Design review: a minibinder against dephospho-CoA kinase

The target is dephospho-CoA kinase from Paludibacter, and the binder is a 64-residue minibinder.

Target sequence: MVIVGITGGIGSGKSVISKLLVAMGYPVYDSDAEAKKIMQYDLSVIKALQLEFGENTYLNNQLNKQHLAGEVFGNPERLRALNAIVHPAVKRDFQAWAKQQSNPVVFLETAILFESGFNSETHKVILVTAPLDIRIERVVRRDQCTQEQVMQRIAQQWTEEAKALKSDFIIVNDGQHSLIKQTEKIISELTQ
Starting binder sequence: MKMTLEEGMKEVDKTKSRQELVKVMVRFYDENESLSKKKKFTEAIAKNNPQYADLAEVLLTEFD

Co-folded model of the target and the binder:
Amino acid sequence: MVIVGITGGIGSGKSVISKLLVAMGYPVYDSDAEAKKIMQYDLSVIKALQLEFGENTYLNNQLNKQHLAGEVFGNPERLRALNAIVHPAVKRDFQAWAKQQSNPVVFLETAILFESGFNSETHKVILVTAPLDIRIERVVRRDQCTQEQVMQRIAQQWTEEAKALKSDFIIVNDGQHSLIKQTEKIISELTQ
Amino acid sequence: MKMTLEEGMKEVDKTKSRQELVKVMVRFYDENESLSKKKKFTEAIAKNNPQYADLAEVLLTEFD
Repeated sequence: MVIVGITGGIGSGKSVISKLLVAMGYPVYDSDAEAKKIMQYDLSVIKALQLEFGENTYLNNQLNKQHLAGEVFGNPERLRALNAIVHPAVKRDFQAWAKQQSNPVVFLETAILFESGFNSETHKVILVTAPLDIRIERVVRRDQCTQEQVMQRIAQQWTEEAKALKSDFIIVNDGQHSLIKQTEKIISELTQ
Repeated sequence: MKMTLEEGMKEVDKTKSRQELVKVMVRFYDENESLSKKKKFTEAIAKNNPQYADLAEVLLTEFD
């Protein structure tokens, strides 16, 4: 089995590539969606979060996002504590999910592939990228925020250059290069 | 720009898998660089080939 990471900076449109791969018949693990389910339903994760952040982390069997945000806001040590509980659970869930797949190629989608170290779970990496001005425009329109706010979010991620150096493939999502052609070429190289 | 829309749709109708469809679409896109032609082909697939409509709809977002 070949495990392929899909990542990209804010505004790159990596989710379009994931949707395309699903529609082409490939299994894709959406780490953000699965992390939310794990935090909501995984009893060992729930217990660990309550022990770390207090019983008010959950109200009426629902994750209290406001309480958790208050615990980690401006506090890198508390954010690391949160990630130390959640990231290993996501990695275990991904590994179990991958074992259930019959396809010789599976995909792991995450915005924080390199920042989280999830690239250690992958054999190959696809970086979805776009020109900076296009990325900014997409996020401003989507989130109705300022260009300055988008630039601050970009500054907190690895640079596109750094990601590209650690990636095996690049897809350019700029409206000028066909996504199906770029994706098919990569699949062809992965499956020979 | 060798494959026409009509020829492309005939090739789509011959396909027996999504992998075969993707190869036909890549060929059509290679031979027809016009965004209008690519869009019309992809729309025709979405309309006339329900088994492929999900893939076609994802690709149609490129033309907005």

Every structure and every outcome below is a computer prediction; none of it has been measured at the bench.

What the D54M + L55P mutant does to binding, relative to the starting design, is predicted to be a large reduction, so the start remains the base. Both positions are on the binder's helix 4. L55 rests against the target's A23 and M24, while D54 only grazes A23. With both replacements in place the model no longer settles on a reliable placement, so no new contacts can be read. Proline fits poorly within a helix, which may be part of the reason.

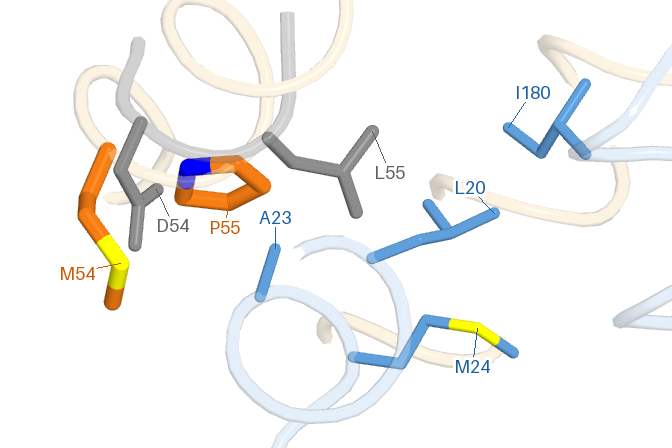
D54M and L55P near the target's L20, A23, M24 and I180, with the old side chains in gray, the new ones in orange and the target's residues in blue. Only one of the repeated predictions is pictured each time, with dashes for its possible hydrogen bonds; a bond that most other predictions lack is treated as absent in the text.

Should R18Q + E62Q be adopted, the target is expected to be held much more weakly, and the pair is dropped. R18, on helix 2, hydrogen-bonds to the backbone of the target's A23 and lies against that residue; Q18 keeps the bond but loses the packing. E62, on helix 4, bonds to the backbone of the target's L179 and touches it; Q62 keeps only the touch. The binder's L55 also loses M24. Both replacements remove a charge, and the pair can't show which matters more.

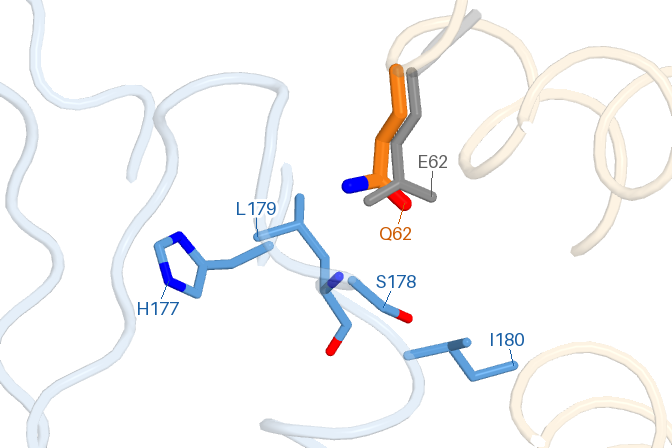
E62Q beside the target's H177, S178, L179 and I180.

The computed affinity of the Y29F + D54E mutant, set against the best design so far, comes out far behind, so neither replacement is kept. Y29, on helix 2, lies along the target's I180 and K181; F29 holds I180 but not K181. E54 makes firmer contact with A23 than D54 did, yet the neighboring L55 lets go of M24. Phenylalanine lacks tyrosine's polar hydroxyl, which may be missed next to a lysine.

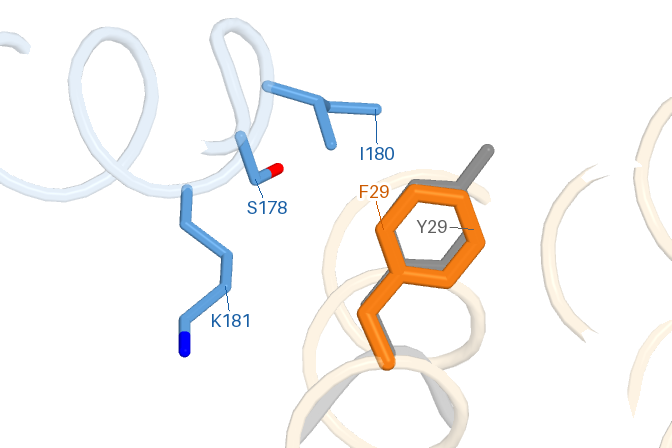
Y29F beside the target's S178, I180 and K181.

Engineered into the best design so far, K37A + L55I + E62L is predicted to loosen binding to the target greatly, and the base is unchanged. K37, on helix 3, has no lasting contact with the target before or after. I55 stays on A23 but gives up M24. L62 still touches L179 and adds V16, but it can't make the hydrogen bond that E62 made to L179's backbone. Losing that polar group is a plausible cost, though the trial doesn't separate it from L55I.

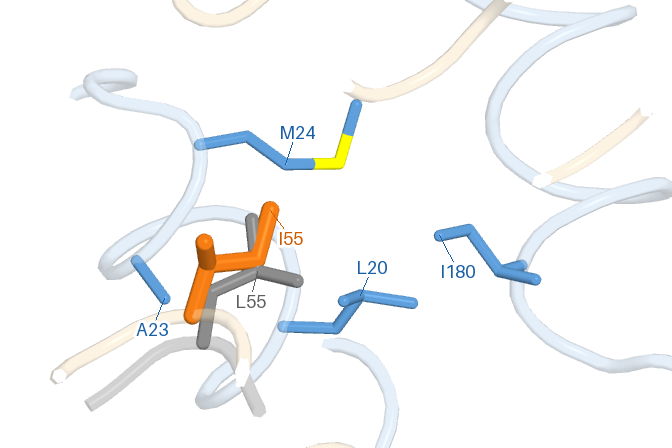
L55I near the target's L20, A23, M24 and I180.

Per the model, V22T + V58S + E62P probably impairs recognition of the target badly, and the mutant is not taken up. V22, on helix 2, sits against the target's M24, I180 and E184. V58, on helix 4, covers K19 and L20, and E62 holds L179. The predicted complex is too uncertain to show what replaces these contacts. T22 and S58 both put polar groups where greasy ones sat, which probably weakens the packing.

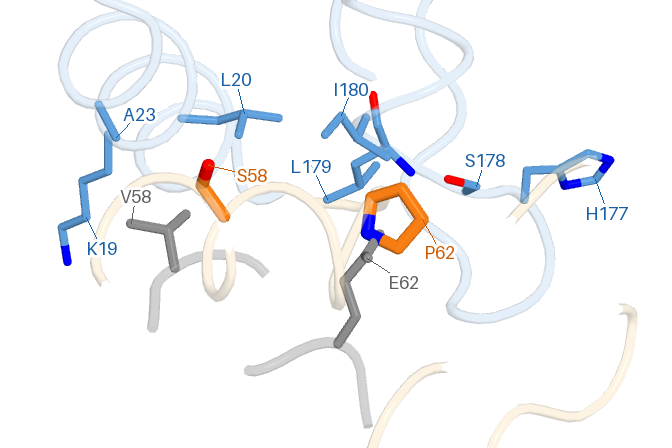
V58S and E62P, laid onto the earlier design's pose, near the target's K19, L20, A23, H177, S178, L179 and I180.

With the best design so far as the baseline, Y29H + L55E + L59K lowers predicted affinity for the target by a wide margin, and the baseline stands. Y29 covers I180 and K181, L55 covers A23 and M24, and L59, also on helix 4, reaches the target's L20 and I180. None of the three new side chains has a trustworthy position. Charged groups at 55 and 59 would face a largely nonpolar surface, a likely reason for the drop.

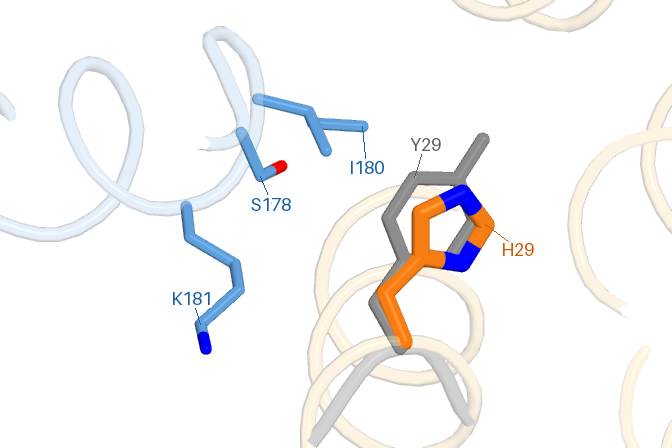
Y29H, laid onto the earlier design's pose, beside the target's S178, I180 and K181.

What the L55W + L59W mutant does to binding, relative to the best design so far, is predicted to be a large reduction, so both leucines stay. They meet A23 and M24 (from L55) and L20 and I180 (from L59). The model can't place either tryptophan with confidence. Tryptophan is nonpolar enough for this surface, so its size is the likelier problem.

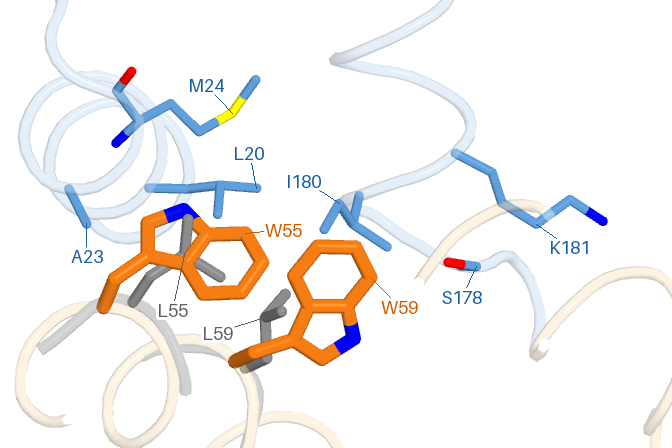
L55W and L59W, laid onto the earlier design's pose, near the target's L20, A23, M24, S178, I180 and K181.

Should M25S + E62D be adopted, the target is expected to be held about equally tightly, and the base is left as it was. M25, on helix 2, touches I180, and S25 does not. D62 trades the L179 contacts for a hydrogen bond to S178 and packing on I180. Elsewhere, the binder's Q19 bonds to Y26, K23 reaches E184 and V58 reaches A23, while R18 loses its packing on A23, V22 loses I180 and L59 loses L20. These gains and losses may roughly cancel.

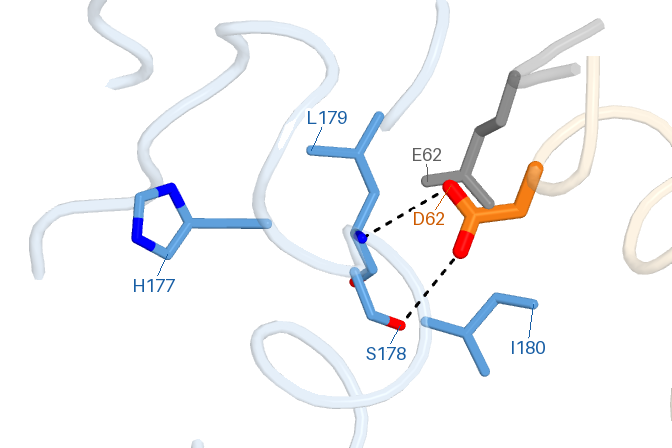
E62D beside the target's H177, S178, L179 and I180.

The computed affinity of the D30Y + E62Y mutant, set against the best design so far, comes out far behind, and it is set aside. D30, on helix 2, forms a salt bridge with the target's K181, and E62 holds L179 at the other end of the contact patch. Neither tyrosine is placed reliably. Each swaps a small or medium acid for a bulky aromatic ring without a charge, so both size and lost charge could contribute.

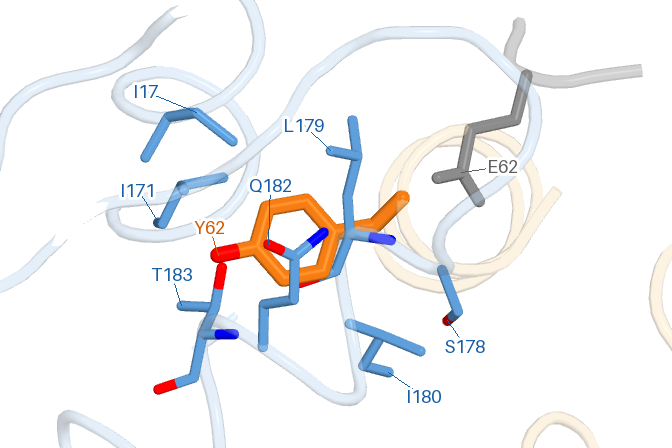
E62Y, laid onto the earlier design's pose, near the target's I17, I171, S178, L179, I180, Q182 and T183.

Engineered into the best design so far, D30N + E62Q is predicted to tighten binding to the target, and both replacements are carried forward. N30 exchanges the salt bridge with K181 for a hydrogen bond and packing on the same lysine. Q62 keeps its bond to L179's backbone, adds one to H177's backbone and still touches L179. The added bond is a possible source of the gain, but the two replacements are not separated here.

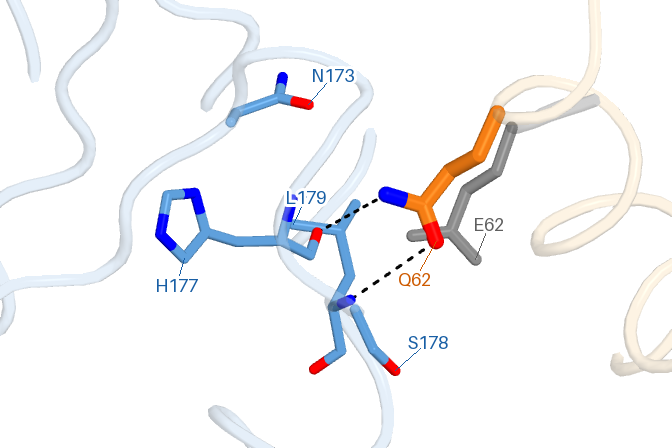
E62Q beside the target's N173, H177, S178 and L179.

Per the model, R18K + N30D probably impairs recognition of the target, a plain loss rather than a large one, and N30 and R18 stay. K18 keeps the hydrogen bond to A23's backbone and the packing on A23, but loses M24. D30 regains the salt bridge with K181, while the binder's Y29 lets go of that lysine. The contacts don't explain why an apparently favorable charge pair should score as a loss.

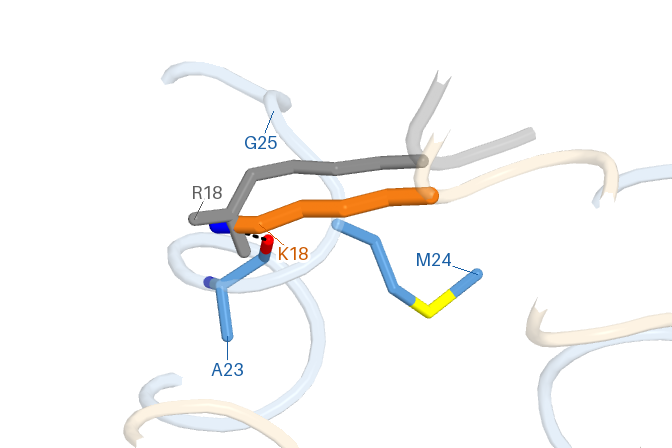
R18K beside the target's A23, M24 and G25.

With the best design so far as the baseline, Q19W + D54Y + V58W lowers predicted affinity for the target by a wide margin, and none of the three is kept. Q19, on helix 2, has no lasting contact and D54 only a slight one with A23, whereas V58 lies against K19 and L20. The new side chains have no dependable position. Three large rings in place of smaller side chains probably crowd the interface.

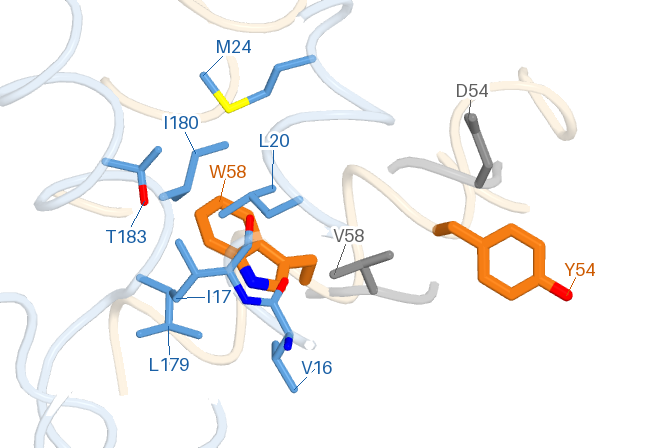
D54Y and V58W, laid onto the earlier design's pose, near the target's V16, I17, L20, M24, L179, I180 and T183.

What the M1S + R18K mutant does to binding, relative to the best design so far, is predicted to be essentially nothing, so the base is not changed. M1 is in a loop away from the target, and so is S1. K18 reproduces every contact R18 made: the bond to A23's backbone and the packing on A23 and M24. Both side chains are long and positively charged, which fits the even result.

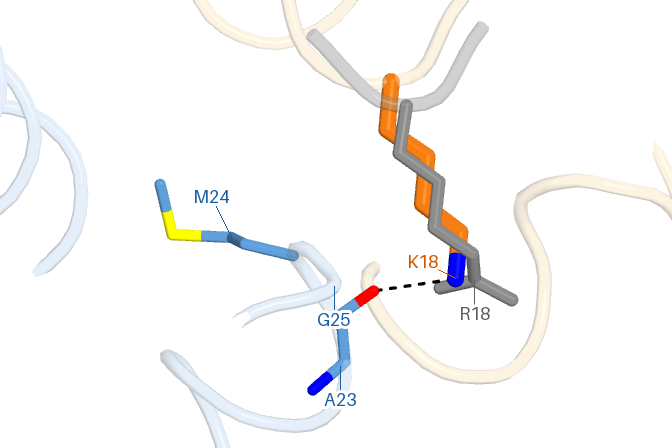
R18K beside the target's A23, M24 and G25.

Should R18E + L55Q be adopted, the target is expected to be held much more weakly, and the pair is rejected. The binder shifts to a different pose. There E18 bonds to S178 and to L179's backbone and touches S178 and I180, while Q55 touches I180 and K181. The old contacts with L20, A23 and M24 from these positions are gone. Reversing the charge at 18 and adding polarity at 55 may both disfavor the original arrangement.

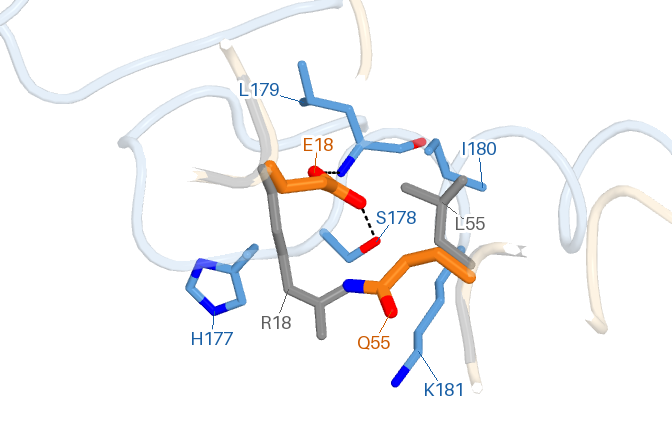
R18E and L55Q, with the old binder laid onto the new pose, near the target's H177, S178, L179, I180 and K181.

The computed affinity of the V26A + D54E + L55A mutant, set against the best design so far, comes out far behind, and the base holds. V26, on helix 2, lies against I180, K181 and E184, and L55 against L20, A23 and M24. The model offers no dependable contacts for the replacements. Alanine is smaller than either side chain it replaces, so lost nonpolar surface is a reasonable suspect.

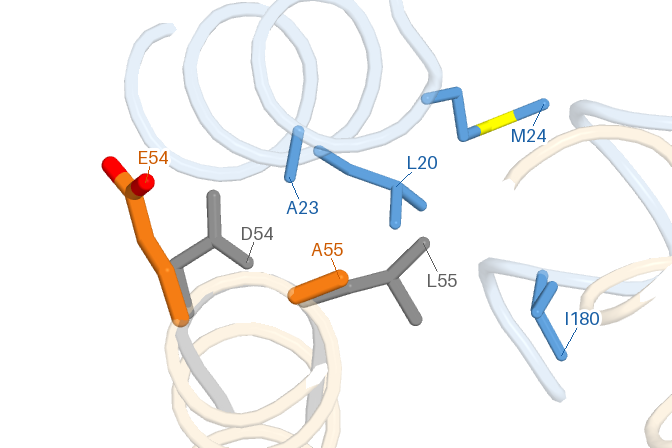
D54E and L55A, laid onto the earlier design's pose, near the target's L20, A23, M24 and I180.

Engineered into the best design so far, L55W + T61I is predicted to loosen binding to the target greatly, and L55 and T61 remain. T61, on helix 4, has only marginal contact with the target's V16, while L55 covers L20, A23 and M24. Neither new side chain is placed with confidence. Tryptophan's bulk at 55 is again a likely difficulty, although T61I could contribute.

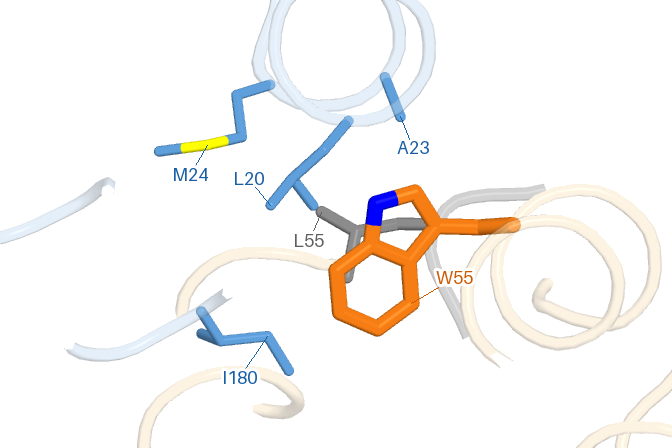
L55W near the target's L20, A23, M24 and I180.

Per the model, R18K + L21A + L55I probably enhances recognition of the target, and all three replacements are carried forward. K18 repeats R18's contacts with A23 and M24. L21, on helix 2, has no lasting contact with the target, nor does A21. I55 keeps A23 and M24 but gives up L20, and the neighboring D54 now settles against A23. These small changes don't clearly account for the gain, and no single replacement can claim it.

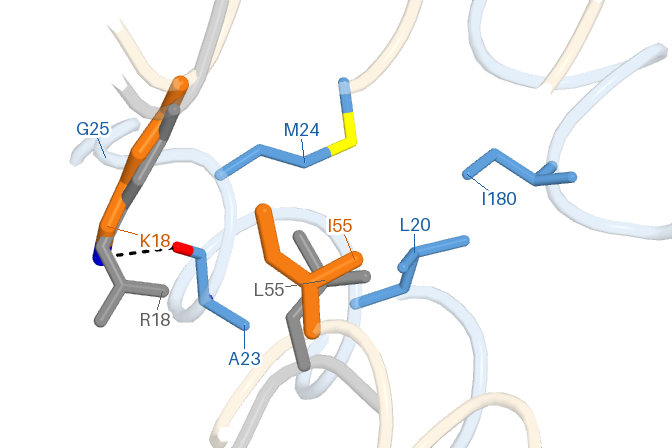
R18K and L55I near the target's L20, A23, M24, G25 and I180.

The overall best is therefore the start with R18K, L21A, D30N, L55I and E62Q. Its predicted binding is far better than the starting design's, and its modelled interface is confident.

Final binder sequence: MKMTLEEGMKEVDKTKSKQEAVKVMVRFYNENESLSKKKKFTEAIAKNNPQYADIAEVLLTQFD

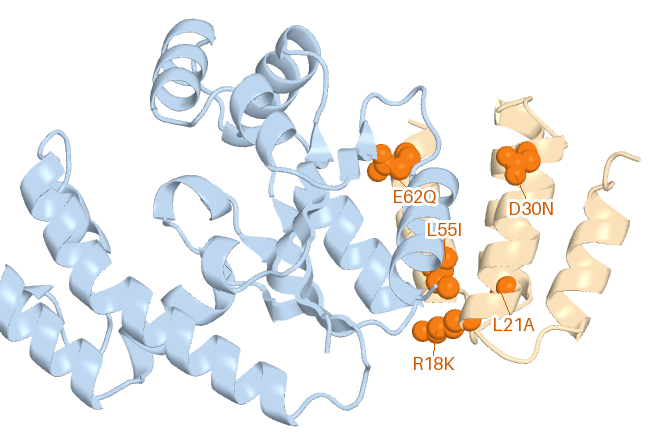
The whole final complex, with the target in pale blue, the binder in pale orange and the side chains that differ from the start as orange spheres.

The predictions favor a binder that lays two helices across the target's K19, L20, A23 and M24 and its L179 to E184 stretch. On helix 2, V22, V26 and Y29 gather around I180. Keep the first two nonpolar and the third tyrosine: T22, A26, F29 and H29 all appear in much weaker mutants, though always in company. M25 may be more forgiving, since S25 came out even alongside E62D. On helix 4, position 55 wants a mid-sized nonpolar side chain, leucine or isoleucine; proline, alanine, tryptophan, glutamate and glutamine all fell badly. V58 and L59 also look best left as they are, without polar, charged or very bulky substitutes.

The polar positions are more particular. Position 18 wants a long positive side chain, and lysine serves about as well as arginine, whereas glutamine and glutamate appear only in poor mutants. At 30, asparagine looks better than aspartate beside K181, and tyrosine looks unsuitable. At 62, glutamine works together with N30 but failed together with Q18, so its value depends on its partners; leucine, proline and tyrosine fared badly there. Because nearly every replacement was tested in a group, these preferences are best treated as starting points, to be checked one change at a time.